# Reading the interface between a minibinder and TusA

TusA is a small bacterial sulfurtransferase. The site in question is a short Ser-Cys-Pro loop and the helical surface beside it, where hydrophobic side chains lie among charged and polar ones.

Target sequence: MRTVDARGLSCPEPVILTKKALEAGESMYQILVDNPTAKENVTRFATHQGYKVSYKEESEDYILTLKK

Starting minibinder, 84 residues: SEMEEGKKIVKKVIKVLEKNGLNKIAKILKKARKFKSAKKFYKAVKKVQEKLDKIVIEGLEKGDARINEDLQIAGIILGRIANQ

In silico complex, binder last:
Amino acid sequence: MRTVDARGLSCPEPVILTKKALEAGESMYQILVDNPTAKENVTRFATHQGYKVSYKEESEDYILTLKK
Amino acid sequence: SEMEEGKKIVKKVIKVLEKNGLNKIAKILKKARKFKSAKKFYKAVKKVQEKLDKIVIEGLEKGDARINEDLQIAGIILGRIANQ
Repeated sequence: MRTVDARGLSCPEPVILTKKALEAGESMYQILVDNPTAKENVTRFATHQGYKVSYKEESEDYILTLKK
Repeated sequence: SEMEEGKKIVKKVIKVLEKNGLNKIAKILKKARKFKSAKKFYKAVKKVQEKLDKIVIEGLEKGDARINEDLQIAGIILGRIANQ
């Protein structure tokens, strides 16, 4: 499982980092973001790439789990 | 100044946008570089940042090869400038 920390980053960087991470071809990833816009954009991007996306809120952060 | 440094960086972004056929939003940045007001400059940068974000993210979702690495970097750069 690969973890990508995209907290503190402005759009579109969280999506770009996620895209780069997905090139590793793993079946499961965690993506950390810190705002609802990034959560929505990464979720939509990853869904379009064929991943099932779930998330958990921890404090002000979103922990996204991407699984194929 | 921070605005003048931002204008130098935006000049490089303009070249990337024009090379990739995004002339309408490049024109907004060209005009913005002439503003003396920081408020006007950053407002224009944010406007272009929002337009480019949509182009980049939607293109990446579709696997559009025209969303090359230079455009992705331009999007990151504008995002960083717009949030100052």

All structures here are computed, and each change in binding reflects how a prediction rates that variant's interface, with nothing measured.

On the target, the loop consists of Ser10, Cys11 and Pro12. Glu13, Val15, Ile16, Lys19 and Lys20 follow in a helix, and a further helical stretch supplies Asn41, Arg44, Phe45, His48 and Gln49. The binder meets this surface with its helices 3 and 4. Each variant is made from the working design, meaning the best one so far, and is compared with it.

## Helices 3 and 4 across the site

The model says p.Gln72Leu greatly weakens the interface with the target. In the starting design, Gln72 on binder helix 4 rests against target Ile16, but with leucine there, the binder can no longer be placed with confidence. Leucine looks like a natural partner for isoleucine, so the contact alone doesn't explain this. Perhaps the position needs glutamine's slender reach or a polar tip that can face water.

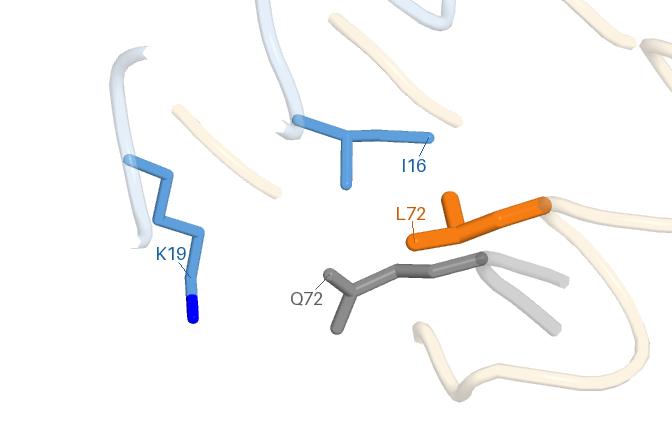
Close-up of p.Gln72Leu, with the old side chain in gray, the new one in orange, and target Ile16 and Lys19 in blue. Here and below, any dashes link polar atoms that lie close in one sampled model; the text goes by what most predictions agree on, which may be fewer bonds.

In the prediction, p.Asn83Met appears to have little effect on binding. Asn83, near the end of binder helix 4, hydrogen-bonds to target Ser10, and methionine gives up that bond to lie against the same serine. Either the packing makes up for the loss or this probably exposed hydrogen bond contributes little. The working design keeps Asn83.

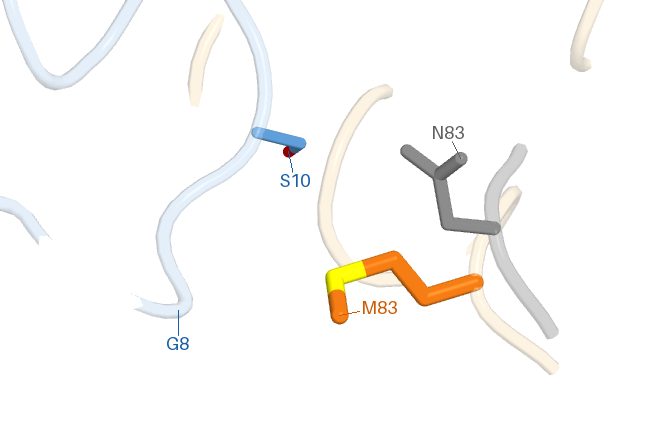
The p.Asn83Met mutation beside target Gly8 and Ser10.

The p.Ile57Leu variant is predicted to bind far less avidly than the working design. Ile57 on binder helix 3 nestles against target Pro12 and Val15, whereas the leucine variant has no reliable docking arrangement. The two side chains share their size and greasiness but branch at different carbons, which suggests that this patch is sensitive to shape.

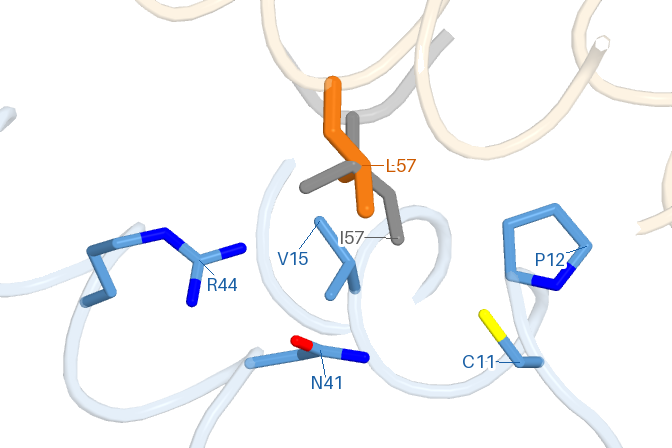
The p.Ile57Leu variant laid onto the earlier design's pose, with target Cys11, Pro12, Val15, Asn41 and Arg44.

The computed effect of p.Arg80Glu on binding is severely detrimental. Arg80 on binder helix 4 forms a salt bridge with target Glu13, and after the charge reversal no convincing complex emerges. The likely reason is that an attraction has become a repulsion between carboxylates. The starting sequence remains the working design.

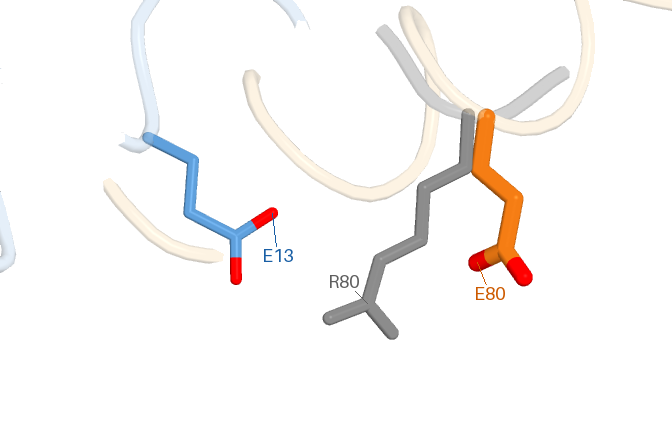
The p.Arg80Glu variant superimposed on the earlier design's pose, next to target Glu13.

The model says p.Asp53Val greatly strengthens the interface. Asp53 on binder helix 3 sits against target Cys11 and Pro12. Valine keeps those partners, and binder Val56 now settles onto target Pro12 as well. Pressing a carboxylate against a largely nonpolar surface strips away its water with little in return, so a compact, uncharged residue plausibly removes that penalty. Val53 enters the working design.

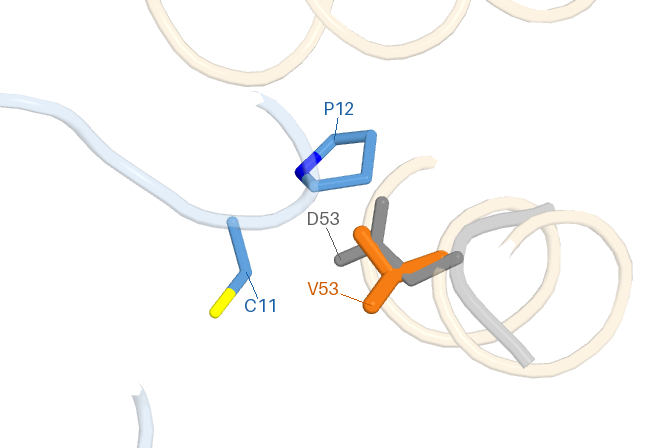
The p.Asp53Val mutation with target Cys11 and Pro12.

As modelled, p.Ile76Glu appears to impair binding severely. Ile76 on binder helix 4 lies across target Glu13 and Ile16, while the glutamate variant cannot be positioned with any certainty. It probably suffers both from losing hydrophobic contact and from bringing a negative charge up to the target's glutamate.

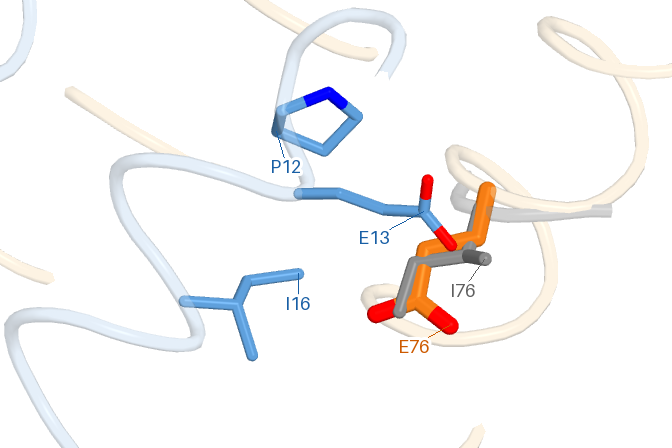
The p.Ile76Glu mutation with target Pro12, Glu13 and Ile16.

## The binder loop between the helices

The p.Gly63Lys variant is expected to bind more avidly than the working design. Binder Gly63, in the loop joining helices 3 and 4, has no consistent contact with the target, and lysine only grazes target Gln49. So faint a contact doesn't account for the gain, though an effect on loop conformation or overall charge is possible. Lys63 is carried forward alongside Val53.

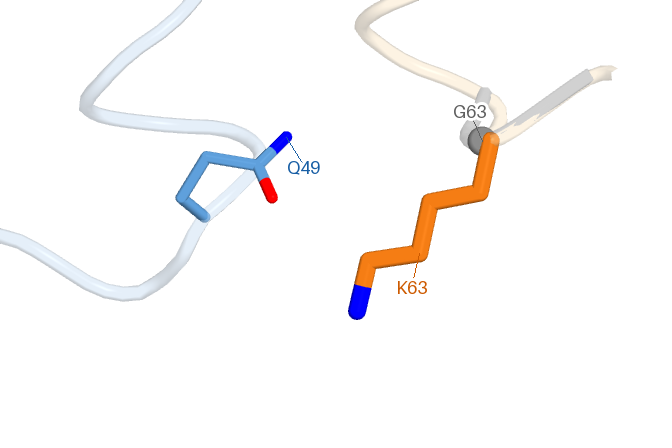
The p.Gly63Lys mutation near target Gln49.

The predicted effect of p.Lys63Phe on binding is detrimental. Phenylalanine brushes target Gln49 as lightly as lysine does, but contacts shift along binder helix 3. Binder Val56 loses its packing against target Pro12, as do binder Leu60 against target Phe45 and binder Glu61 against target Arg44. Glu61 does pick up a backbone hydrogen bond to target His48, apparently too little to compensate. My reading is that this loop residue influences how the adjoining helix sits. Lys63 stays.

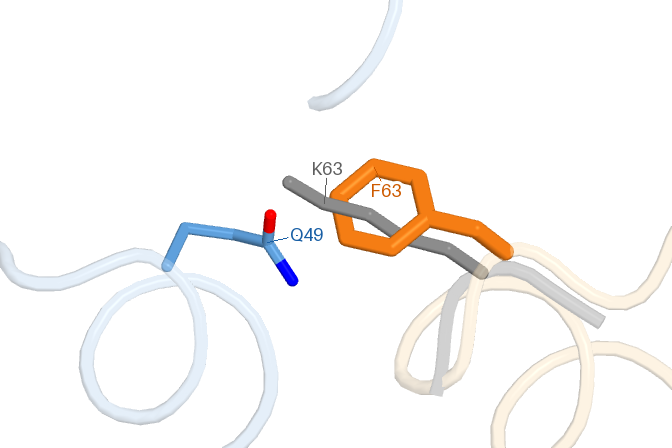
The p.Lys63Phe mutation near target Gln49.

## Helix 4 over target Ile16

The model says p.Gln72Val sharply weakens the interface. Where binder Gln72 leans on target Ile16, valine leaves the whole binding arrangement uncertain. Valine is short and a poorer helix former, but leucine suits helices and also fares badly. The more economical inference is that both lack the reach or polarity of glutamine.

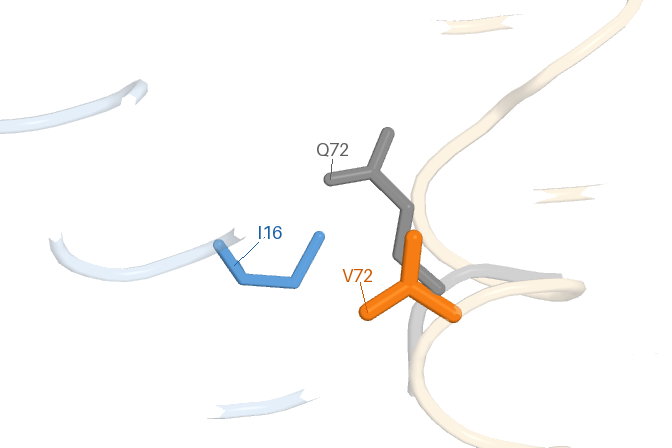
The p.Gln72Val mutation beside target Ile16.

In the calculation, p.Ile76Phe appears to impair binding greatly. The fit of binder Ile76 against target Glu13 and Ile16 gives way to a complex too uncertain to interpret. Phenylalanine keeps the position hydrophobic, so its broad, rigid ring may simply not fit the space.

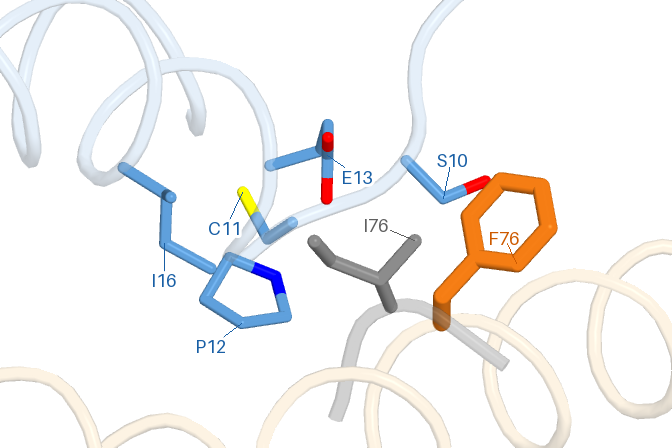
The p.Ile76Phe mutation among target Ser10, Cys11, Pro12, Glu13 and Ile16.

The p.Ile76Leu variant is predicted to bind much less avidly than the working design. Replacing the binder isoleucine that covers target Glu13 and Ile16 again leaves no dependable placement. Extra volume cannot be the cause this time. As at binder position 57, the branch close to the backbone seems to matter, and Ile76 is retained.

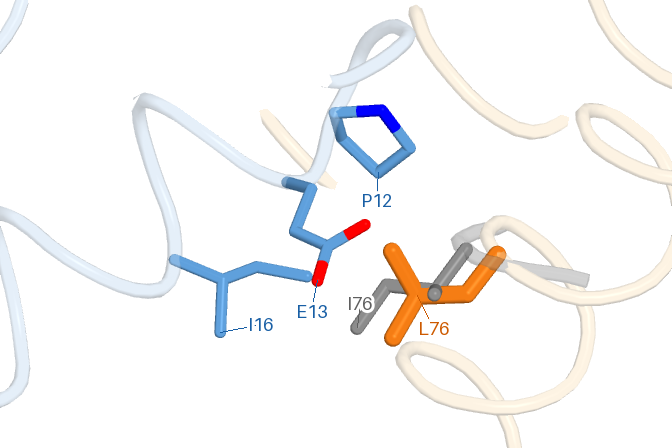
The p.Ile76Leu mutation with target Pro12, Glu13 and Ile16.

## Around the target's cysteine loop and Glu13

The computed effect of p.Val53Ser on binding is favorable. Serine on binder helix 3 preserves valine's packing against target Cys11 and Pro12 and adds a hydrogen bond to the Cys11 backbone. This refines the earlier lesson, since the trouble with aspartate is probably its charge more than polarity as such. A small, neutral hydroxyl can fit here and find a partner. Ser53 replaces Val53 in the working design.

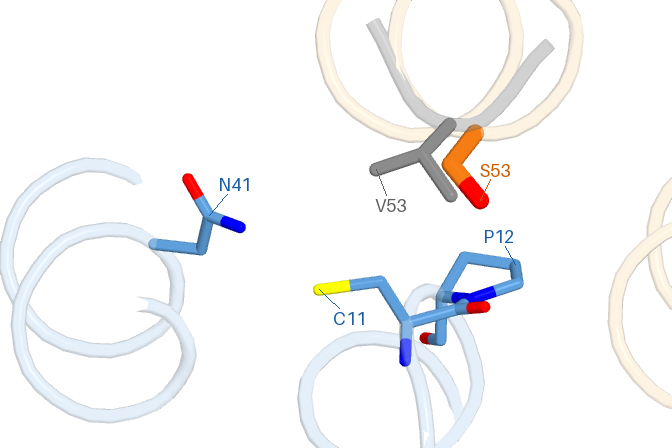
The p.Val53Ser mutation with target Cys11, Pro12 and Asn41.

The model says p.Ser53Phe drastically weakens the interface. The mutation removes the hydroxyl that bonds to the backbone of target Cys11, and no trustworthy bound arrangement remains. Valine manages without that hydroxyl, so crowding against target Cys11 and Pro12 is the likelier main cause.

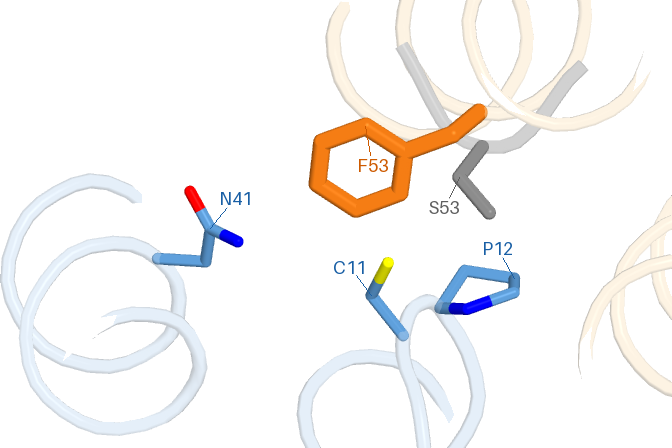
The p.Ser53Phe mutation with target Cys11, Pro12 and Asn41.

As modelled, p.Gln49His appears to impair binding. This is the binder's own Gln49, on helix 3, which hydrogen-bonds to the backbone of target Cys11. Histidine makes that bond too, so the contacts leave the decline unexplained. A stiff ring might offer poorer geometry than a flexible amide. The working design keeps glutamine.

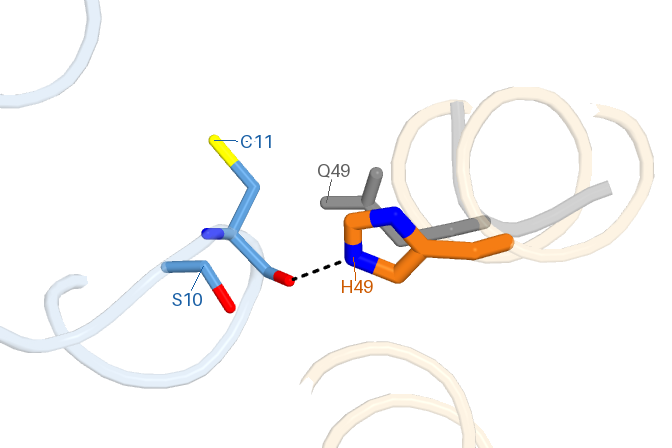
The binder's p.Gln49His mutation beside target Ser10 and Cys11.

The p.Ile76Arg variant is expected to bind far less avidly than the working design. Like isoleucine, arginine reaches from binder helix 4 to lie against target Glu13 and Ile16, and it even adds a salt bridge to Glu13. Presumably a long, flexible, charged side chain cannot reproduce isoleucine's compact fit, and the ion pair does not repay the loss. An attractive new contact is no guarantee of a better interface.

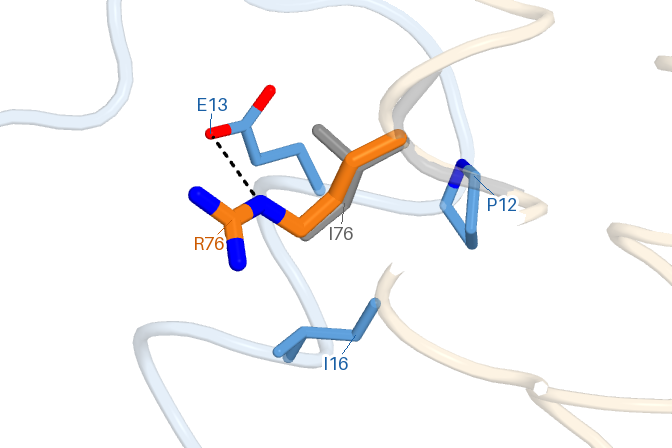
The p.Ile76Arg mutation with target Pro12, Glu13 and Ile16.

The predicted effect of p.Gly79Asp on binding is strongly detrimental. Gly79 on binder helix 4 only skims target Ser10 and Cys11. Aspartate presses against Ser10 and hydrogen-bonds to it, but also puts its negative charge near target Glu13, while binder Val56 loses its packing against target Pro12. Repulsion probably outweighs the new bond, although this variant cannot separate charge from added bulk. Gly79 stays.

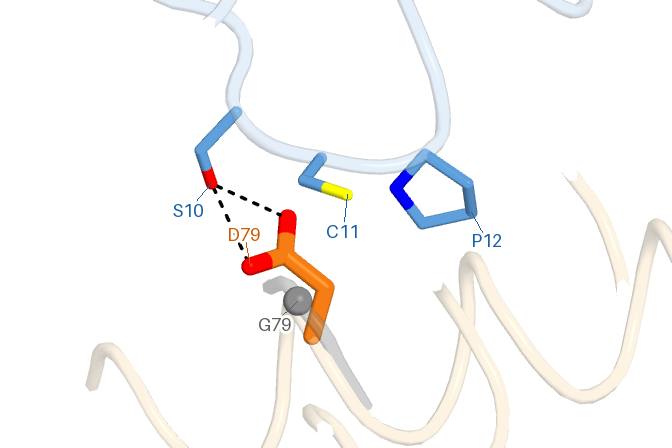
The p.Gly79Asp mutation with target Ser10, Cys11 and Pro12.

The model says p.Asn83Gly leaves the interface about as strong as before. The hydrogen bond from binder Asn83 to target Ser10 disappears, and glycine makes no lasting contact in its place. Together with the methionine result, this suggests that the side chain contributes little. The mutation is not carried forward.

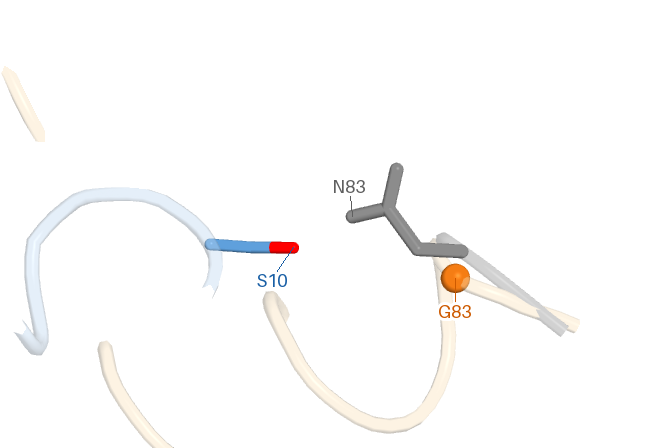
The p.Asn83Gly mutation beside target Ser10.

## The interface as a whole

The best design in the series is p.Asp53Ser + p.Gly63Lys relative to the start. Its interface is modelled with confidence, and its predicted binding is far better than that of the starting design.

Final sequence: SEMEEGKKIVKKVIKVLEKNGLNKIAKILKKARKFKSAKKFYKAVKKVQEKLSKIVIEGLEKKDARINEDLQIAGIILGRIANQ

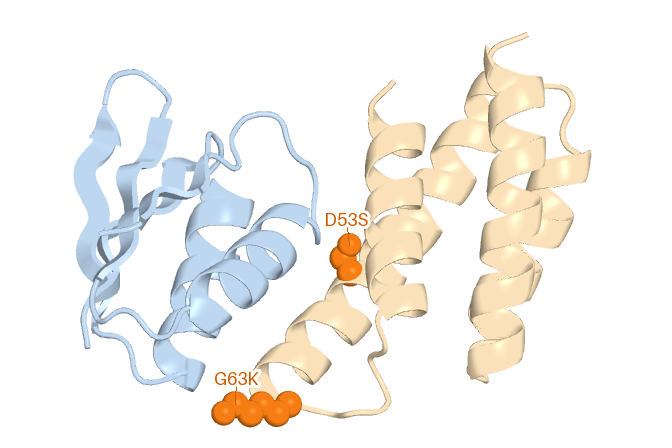
The whole final complex, with the target in pale blue, the binder in pale orange, and the side chains that differ from the start as orange spheres.

At the target's Cys11 and Pro12, the predictions favor a small, uncharged residue at binder position 53. Serine, which both packs and bonds to the target backbone, does best among those tried, followed by valine. Binder Gln49 bonds to the same stretch of backbone and is preferred to histidine. Binder Val56 and Ile57 cover target Pro12, with Ile57 also reaching target Val15 and Asn41.

Farther along helix 3, binder Leu60 meets target Lys19 and Phe45. Binder Glu61 lies against target Arg44, Phe45 and His48, forming a salt bridge with the arginine. Neither binder position is varied, so their importance is inferred from the modelled structure alone.

On binder helix 4, the predictions favor Gln72 against target Ile16, Ile76 across target Glu13 and Ile16, and the positive charge of Arg80 opposite target Glu13. Binder position 83 tolerates both replacements tried. In the binder's connecting loop, lysine at 63 is preferred to glycine or phenylalanine despite hardly reaching the target.

The things to avoid in the binder, going by these predictions, are negative charge at 53, 76, 79 or 80, an aromatic ring at 53 or 76, arginine at 76, and leucine or valine at 72. Even exchanging isoleucine for leucine at 57 or 76 carries a large predicted cost, so this site seems to ask for a particular side-chain shape as well as hydrophobicity.